The target was a bacterial macro domain-containing protein.

Target sequence: MGENEIFVFGSNVNGYHGGGAARFAMNNFGAVWGNGEGLQGSSYAIPTMEGLDNMQNAVKRFYLFARAHENYKFYVTPIACGIAGYKPEEIAPMFLEIAHLDNVFLPLSFWKVLTDKMLQL

Starting nanobody, numbered sequentially along the chain: QVQLVESGGGLVQAGGSLRLSCAASGRTSRVLAVGWFRQAPGKEREFVAAIVWNVGITYYADSVKGRFTISRDNAKNTVYLQMNSLKPEDTAVYYCAALSVVRVGGKPVTVDYWGQGTQVTVSS

Here is the predicted structure of the unmutated complex.
């Protein structure tokens, strides 16, 4: 990944990056043990382990951050769909407004959920 | 608001080709996807093809795969449907639709906008 390319991953609120995408972010993109939310190295943590309402608020904070930092490109993993155990159908709707930002790149599984409504028109 | 204007319909012989255009205007920055639908006389409207606006991922109904191609011209905010190897059963009014994001009560939701349709008639 380039200098301004940011790996966006799901975290627990305490920043215990022991597995999954969080461990990958620590090993490869400078994520910081103990830091559960926000920009860290060339990565951005979104807390995913504290319930859907808290996660939606964290996704809103990510949206505002991404909108304010047009110089970064954010590559979003299927957050909360690994260790946290959610399905893309439960999570992708939180990214609905983010999907139109040109500096945020959502995973294919989320795009399929967000656009599946076309098939039902 | 998004306004959609279809063009390119007409009469064509079986085996022929047509290219439909859907020109989008208004708040196109909020568009997630644009699709083509069709409705033949006495039948329900059916999905034909769609393209995801920002990333260009495409979807096709099984009945048109390999014959129809959806594409987007980013500079013109225009989506095309190239229809090849046309069959009489492709005869229908073709509609362009856009799936867009709006805020209702501060929450983002999707809404759909529709063009007025363009007639495609494939003769035997």
């Amino acid at each position: 990944m380039g200098e301004n390319e940011i790996f966006v991953f799901g975290s627990n609120v305490n920043g215990y990056h022991g597995g999954g995408a969080a461990r990958f972010a620590m090993n490869n993109f400078g994520a910081v043990w103990g830091n559960g939310e926000g920009l860290q190295g060339s990565s951005y943590a979104i807390p995913t382990m504290e319930g859907l309402d808290n996660m939606q608020n964290a996704v809103k904070r990510f949206y505002l951050f991404a909108r304010a930092h047009e110089n970064y490109k954010f590559y979003v993993t299927p957050i909360a769909c690994g260790i946290a155990g959610y399905k893309p159908e439960e999570i992708a709707p939180m990214f609905l407004e983010i999907a139109h930002l040109d500096n945020v790149f959502l995973p294919l599984s989320f795009w399929k959920v967000l656009t599946d409504k076309m098939l039902q028109l | 608001q998004v306004q959609l204007v279809e063009s390119g319909g007409g009469l064509v012989q079986a085996g022929g080709s047509l290219r439909l255009s859907c020109a989008a205007s208004g708040r196109t920055s909020r568009v997630l996807a644009v699709g083509w639908f069709r409705q033949a006389p006495g039948k329900e409207r059916e999905f034909v093809a769609a393209i995801v606006w920002n990333v260009g991922i495409t979807y096709y109904a099984d009945s048109v795969k390999g014959r129809f191609t959806i594409s987007r011209d980013n500079a013109k905010n225009t989506v095309y449907l190239q229809m090849n190897s046309l069959k009489p059963e492709d005869t229908a009014v073709y509609y362009c639709a856009a799936l867009s994001v709006v805020r209702v009560g501060g929450k983002p939701v999707t809404v759909d906008y529709w063009g007025q349709g363009t007639q495609v008639t494939v003769s035997s």

All structures and binding effects described here were predicted by computation, and none was measured.

## Variant 1: Positions 34 and 55

With Val34 to Arg in the binder's CDR1 and Val55 to Arg in CDR2, the predicted interaction with the target suffered. Val34 had grazed the target's Met118, and Val55 had rested against its Trp111. The variant could not be placed reliably, perhaps because long, charged side chains suited these greasy surfaces poorly.

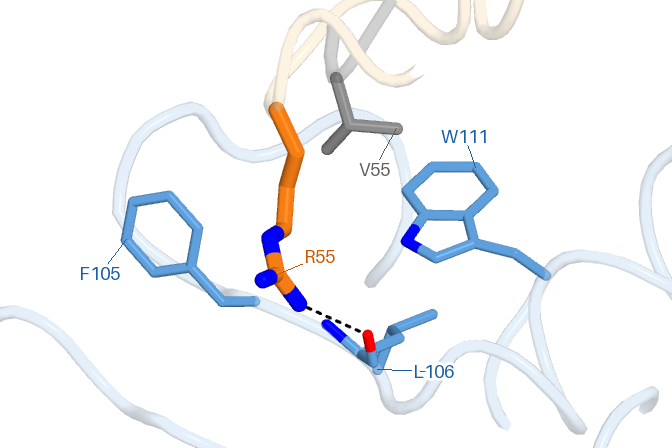
Val55 to Arg near the target's Phe105 and Trp111, with the old side chain gray, the new one orange and target residues blue. Here and below, any dashes link polar atoms that lie close in one sampled model; some don't hold up in repeat predictions, and the text doesn't count them.

## Variant 2: Positions 30 and 52

Modeling suggested that Arg30 to Ser and Val52 to Ile loosened binding relative to the running best, still the starting design. Arg30 had formed a salt bridge with the target's Glu97 and had hydrogen-bonded and packed with His100, a reach serine lacks. Val52 had touched the target's Trp111. No dependable pose emerged to show which replacement mattered.

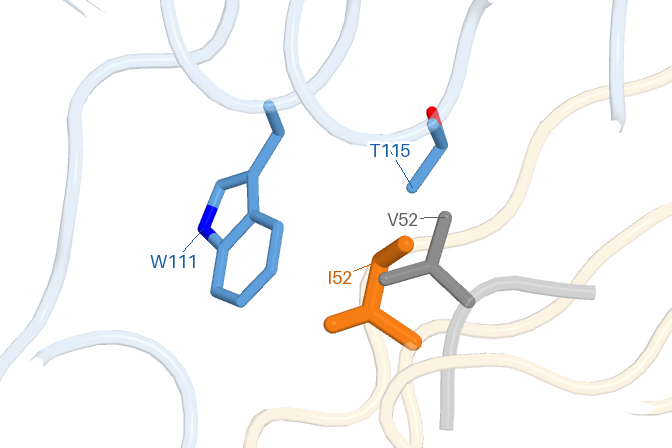
Val52 to Ile beside the target's Trp111 and Thr115.

## Variant 3: Positions 30, 33 and 99

Predicted affinity fell sharply after Arg30 to Ile, Ala33 to Lys and, in CDR3, Leu99 to Tyr. Isoleucine could not supply Arg30's polar bonds. Ala33 had skimmed the target's Thr115 and Met118, while Leu99 had nestled against Lys117 and Met118. Enlarging both may have crowded that helix, though the variant's placement was too uncertain to tell.

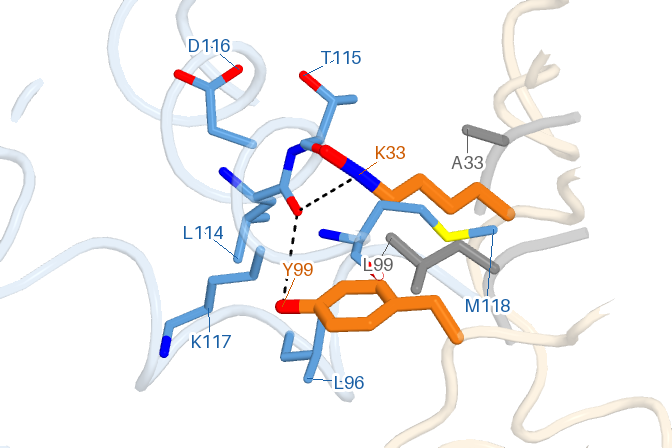
Leu99 to Tyr and Ala33 to Lys near the target's Thr115, Lys117 and Met118.

## Variant 4: Positions 33 and 55

Carrying Ala33 to Trp and Val55 to Leu, the modeled complex appeared far less stable than the running best and had no convincing pose. Leucine kept the hydrophobic character that Val55 had offered the target's Trp111. Tryptophan was the more drastic change, and it may not have fitted where alanine had just reached the target's Thr115 and Met118.

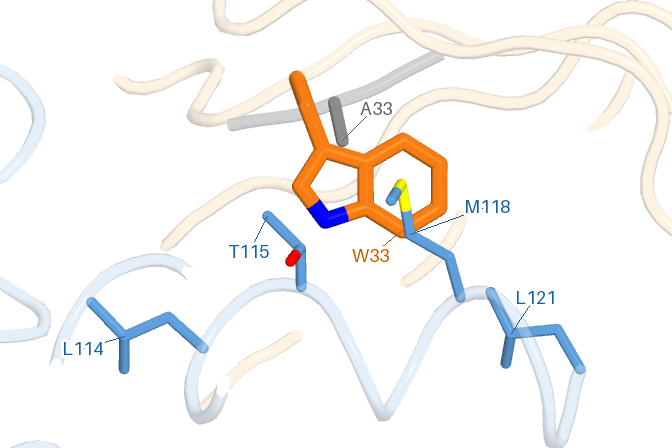
Ala33 to Trp near the target's Leu114, Thr115 and Met118.

## Variant 5: Positions 32 and 112

The predicted interaction benefited from Leu32 to Tyr in CDR1 and Asp112 to Gly in CDR3, and this variant became the running best. Leu32 had touched only the target's Ala99. Tyr32 spanned Leu96, Ala99 and Leu114 and hydrogen-bonded to the Leu114 backbone, a plausible fit for a nonpolar ring with a polar tip.

Gly112 gave up most of the aspartate's contact with the target's Leu121, but also removed a charge beside that hydrophobic residue. Elsewhere, the binder's Tyr59 and Leu99 gained packing against the target's Thr115. Either replacement could have contributed.

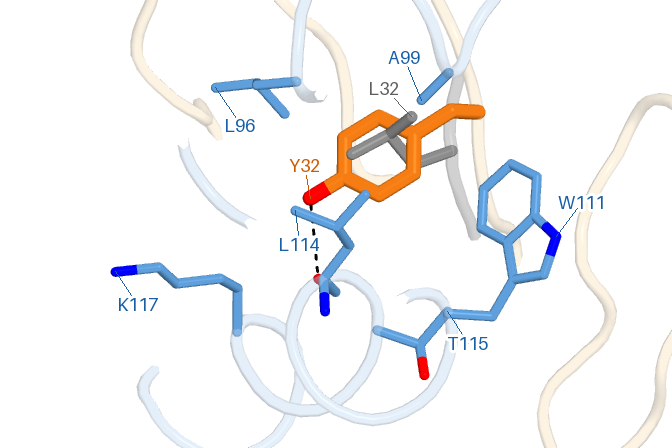
Leu32 to Tyr among the target's Leu96, Ala99 and Leu114.

## Variant 6: Positions 59 and 112

Tyr59 to Gln in CDR2, together with Gly112 to Phe, loosened binding in the model. Tyr59 had packed against the target's Thr115 and hydrogen-bonded to the Lys112 backbone, whereas glutamine only brushed Lys112 and Leu119. Phe112 reached the target's Lys117 and Met118, but the binder's Leu99 lost its hold on Lys117 and Leu121. The new ring may simply have competed with a useful neighbor.

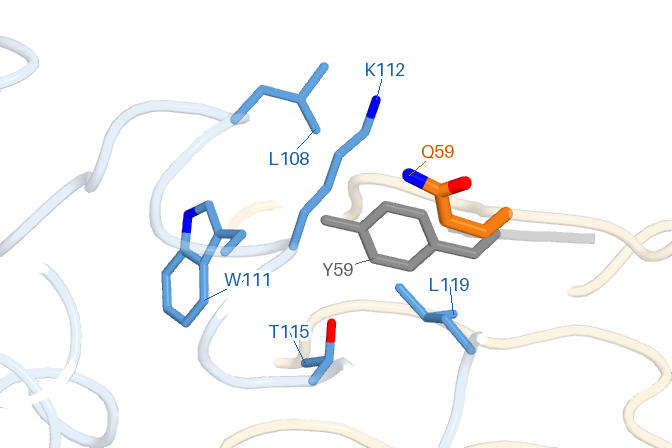
Tyr59 to Gln near the target's Lys112, Thr115 and Leu119.

## Variant 7: Positions 54 and 99

Computed affinity dropped steeply following Asn54 to Glu in CDR2 and Leu99 to Ile, and no trustworthy pose remained. Asn54 had hydrogen-bonded to the backbone of the target's His100 and lain against Asp102, which could repel a glutamate. Leu99 had fitted against the target's Thr115, Lys117, Met118 and Leu121, where isoleucine's earlier branch point may have been awkward.

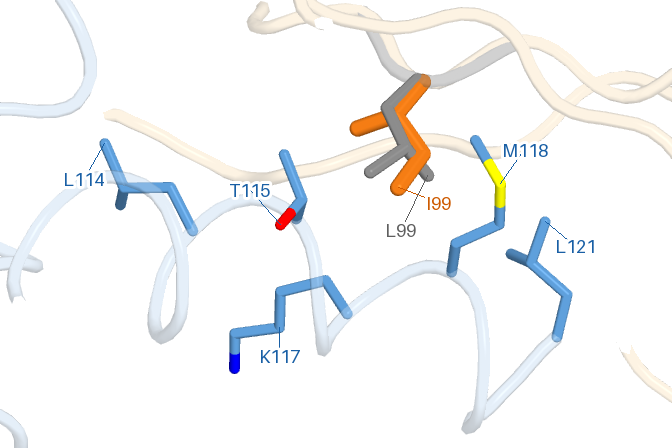
Leu99 to Ile, laid onto the earlier design's pose, near the target's Thr115, Lys117, Met118 and Leu121.

## Variant 8: Positions 103 and 112

With Arg103 to Lys and Gly112 to Tyr, both in CDR3, the predicted complex looked less stable than the running best. Lysine kept the salt bridge to the target's Glu97 and avoided arginine's close approach to the like-charged Lys60. Tyr112 packed against the target's Lys117 and bonded to its backbone. As with phenylalanine there, however, the binder's Leu99 lost Lys117 and Leu121, again suggesting competition for space.

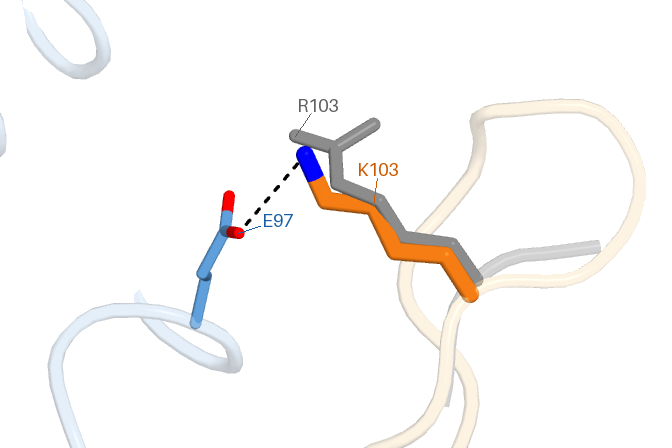
Arg103 to Lys beside the target's Glu97.

## Variant 9: Positions 30 and 32

The predicted interaction suffered badly with Arg30 to Leu and Tyr32 to His, and the binder's position became uncertain. Leucine could not reproduce Arg30's bonds to the target's Glu97 and His100. Histidine, shorter and more polar than tyrosine, probably struggled to cover the target's Leu96 and Ala99 while reaching the Leu114 backbone.

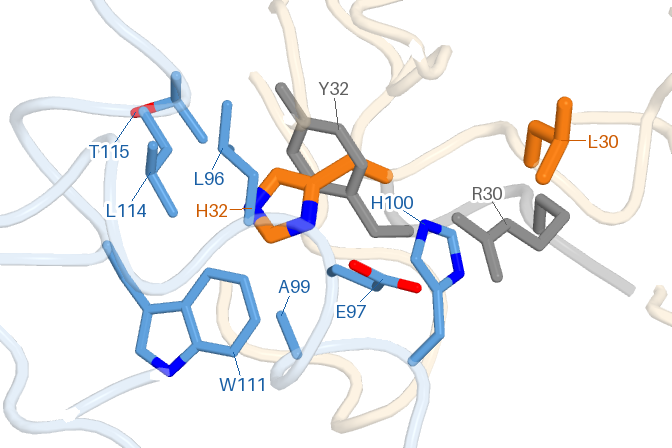
Tyr32 to His and Arg30 to Leu near the target's Leu96, Glu97, His100 and Leu114.

## Variant 10: Positions 32 and 52

The modeled complex indicated weaker binding after Tyr32 to Leu and Val52 to Ile. Back as leucine, residue 32 kept the target's Ala99 but lost Leu96, Leu114 and the backbone hydrogen bond. Ile52 touched the target's Trp111 as valine had, while the binder's Ile57 lost that contact. Since Gly112 was still present, this hinted that tyrosine mattered to the earlier gain, although Ile52 clouded the comparison.

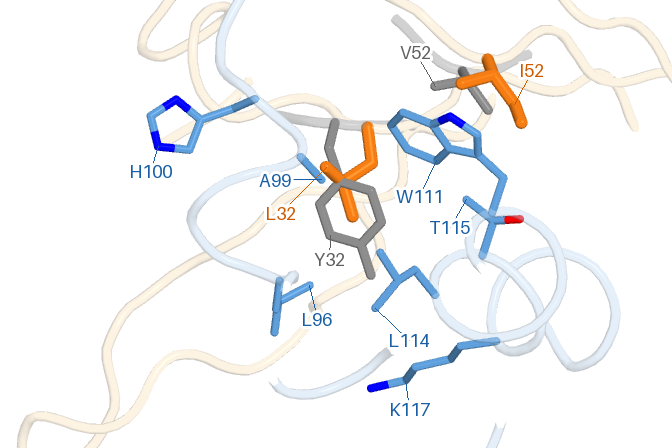
Tyr32 to Leu and Val52 to Ile near the target's Ala99, Trp111 and Leu114.

## Variant 11: Positions 32 and 52

Expected affinity decreased greatly following Tyr32 to Asn and Val52 to Ala. Asn32 hydrogen-bonded to the backbone of the target's Leu96 but supplied none of the ring's packing. Ala52 still met the target's Trp111, while the binder's Arg30 lost its Glu97 salt bridge and His100 packing. A hydrogen bond alone seemed a poor substitute for tyrosine.

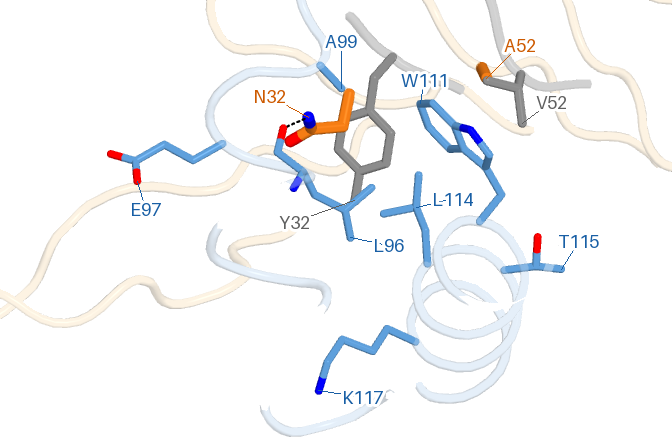
Tyr32 to Asn and Val52 to Ala near the target's Leu96, Ala99 and Trp111.

## Variant 12: Positions 30 and 110

Bearing Arg30 to His and, in CDR3, Thr110 to Trp, the computed complex appeared much less stable than the running best. Thr110 had touched only the target's Lys117, whereas tryptophan also spread over Pro93, Leu96, Val113 and Leu114. Yet His30 made no lasting contact, and the binder's Tyr32 and Asn54 lost their backbone hydrogen bonds. The broad new contact may have come at the expense of the fit elsewhere.

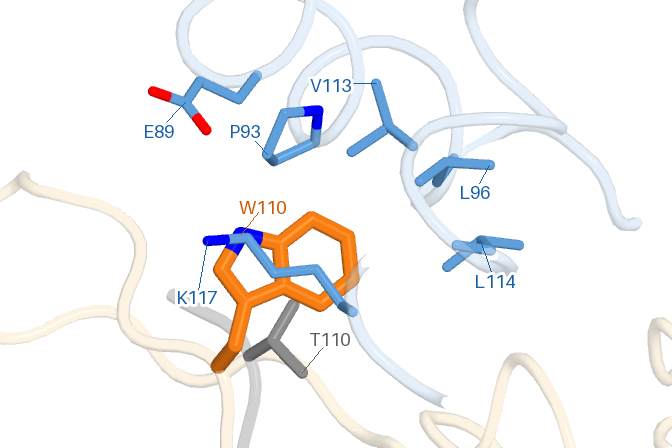
Thr110 to Trp near the target's Pro93, Leu96, Leu114 and Lys117, with the old binder laid onto the new pose.

## Variant 13: Positions 54, 103 and 110

The predicted interaction improved with Asn54 to Thr, Arg103 to Ile and Thr110 to Val, giving a new running best. Thr54 bonded to the backbone of the target's Ala99 instead of His100, and lay against His100, Leu101 and Asp102. Ile103 traded the salt bridge with the target's Glu97 for packing and removed the charge near Lys60. Val110, shaped like threonine but nonpolar, kept the target's Lys117 and added Leu96.

The binder's Arg30 also lost its bridge to Glu97, so ion pairs there appeared dispensable. The gain could not be assigned to any one replacement.

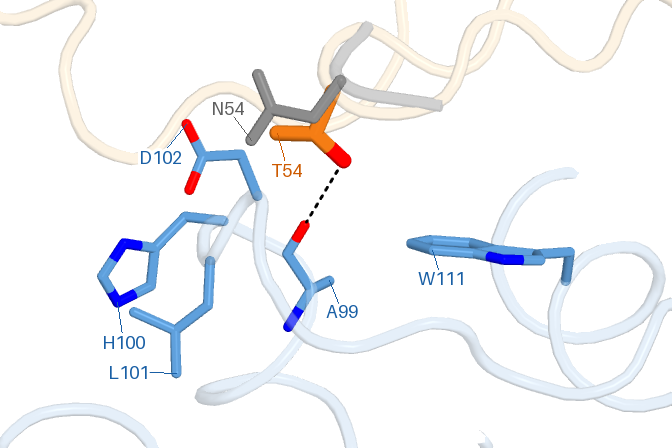
Asn54 to Thr beside the target's Ala99, His100, Leu101 and Asp102.

## Variant 14: Positions 35 and 59

According to the model, Gly35 to Leu in CDR1 and Tyr59 to Trp loosened binding considerably. Residue 35 merely swapped a glancing contact with the target's Met118 for one with Thr115. Trp59 added the target's Leu108 and Trp111 but lacked tyrosine's bond to the Lys112 backbone. The binder's Phe47, Ile57 and Leu99 each lost packing, suggesting that the added bulk disturbed the surrounding fit.

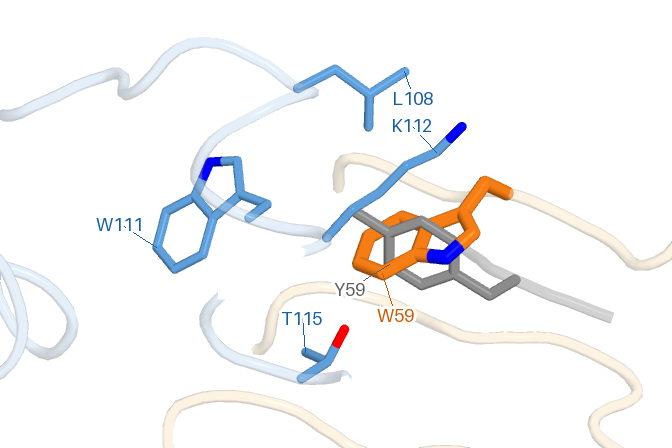
Tyr59 to Trp near the target's Leu108, Trp111, Lys112 and Thr115.

## Variant 15: Positions 54 and 55

Predicted affinity increased following Thr54 to Asn and Val55 to Phe, and this variant took over as the running best. The restored Asn54 again bonded to the backbone of the target's His100 and touched Asp102. Phe55 kept valine's contacts with the target's Phe105 and Trp111 and extended to Asp102. A flat ring plausibly suited those aromatic neighbors, though its effect was not separated from asparagine's return.

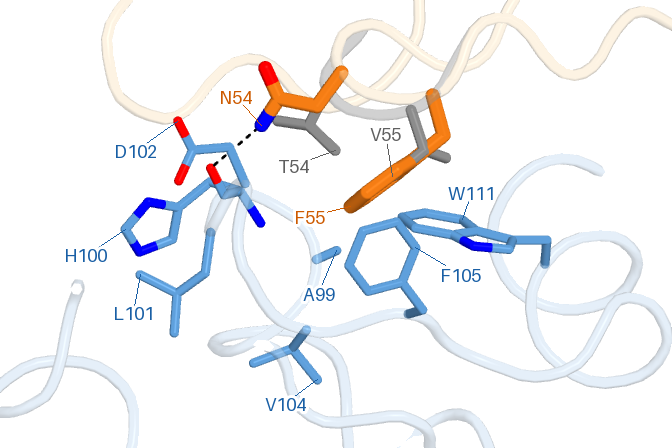
Thr54 to Asn and Val55 to Phe near the target's His100, Asp102, Phe105 and Trp111.

## Variant 16: Positions 32 and 55

With Tyr32 to Pro and Phe55 to Leu, the modeled complex appeared far less stable than the running best, and the binder shifted. Pro32 touched the target's Ala99 and His100 but lost Leu96 and Leu114, while Leu55 held no consistent contact. The binder's Arg30 found a salt bridge with the target's Asp102, apparently too little to offset the missing rings.

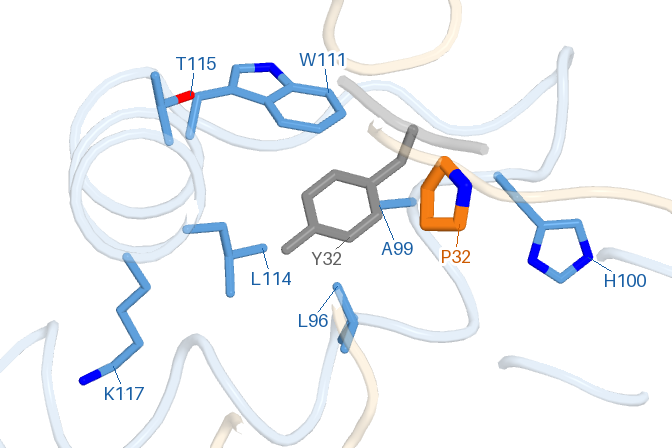
Tyr32 to Pro near the target's Leu96, Ala99, His100 and Leu114.

## Variant 17: Positions 32 and 112

The predicted interaction suffered heavily with Tyr32 to Ser and Gly112 to Pro, leaving no credible pose. Serine kept a hydroxyl but lacked the ring that had covered the target's Leu96, Ala99 and Leu114. Gly112 had scarcely met the target's Leu121, so any harm from proline may have come from constraining CDR3.

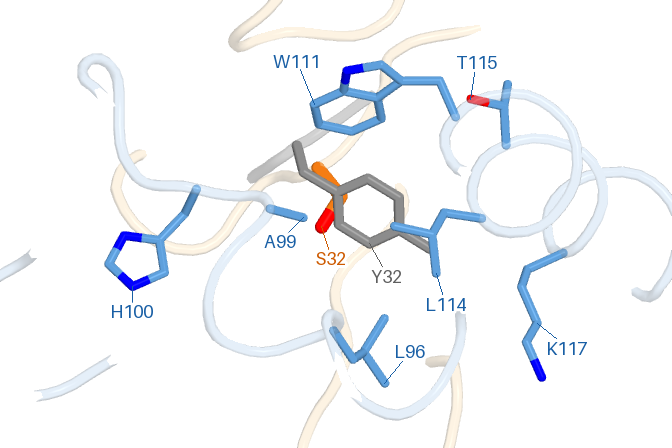
Tyr32 to Ser, laid onto the earlier design's pose, near the target's Leu96, Ala99 and Leu114.

## What the predictions favor

The best design overall was variant 15, with a confidently modeled interface and far better predicted binding than the start. It carried Leu32 to Tyr, Val55 to Phe, Arg103 to Ile, Thr110 to Val and Asp112 to Gly.

Final sequence: QVQLVESGGGLVQAGGSLRLSCAASGRTSRVYAVGWFRQAPGKEREFVAAIVWNFGITYYADSVKGRFTISRDNAKNTVYLQMNSLKPEDTAVYYCAALSVVIVGGKPVVVGYWGQGTQVTVSS

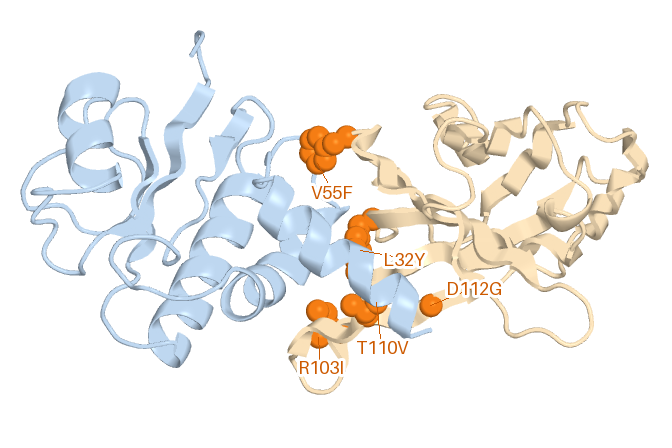
The whole final complex, with the target pale blue, the binder pale orange and side chains that differ from the start as orange spheres.

The predictions favored nonpolar packing on the target's helices, supported by hydrogen bonds to its backbone. Binder Tyr32 provided both, over the target's Leu96, Ala99 and Leu114, and every variant that replaced it fared worse. Tyr59 did likewise at the target's Lys112 and Thr115, while a neutral, polar residue at binder position 54 bonded to the backbone around His100.

Around the target's Trp111, the models favored binder Val52, Ile57 and an aromatic Phe55. In CDR3, they favored Leu99 against the target's Lys117 and Met118, and modest hydrophobic side chains at 103 and 110 by Glu97 and Leu96. Binder Arg30 seemed worth keeping against the target's His100, even without its salt bridge.

Because replacements always came in groups, the cautions remain inferences. The predictions argued against bulk at binder positions 33 to 35, an acid at 54 facing the target's Asp102, and large rings at 110 or 112, whose new contacts came with the loss of established ones.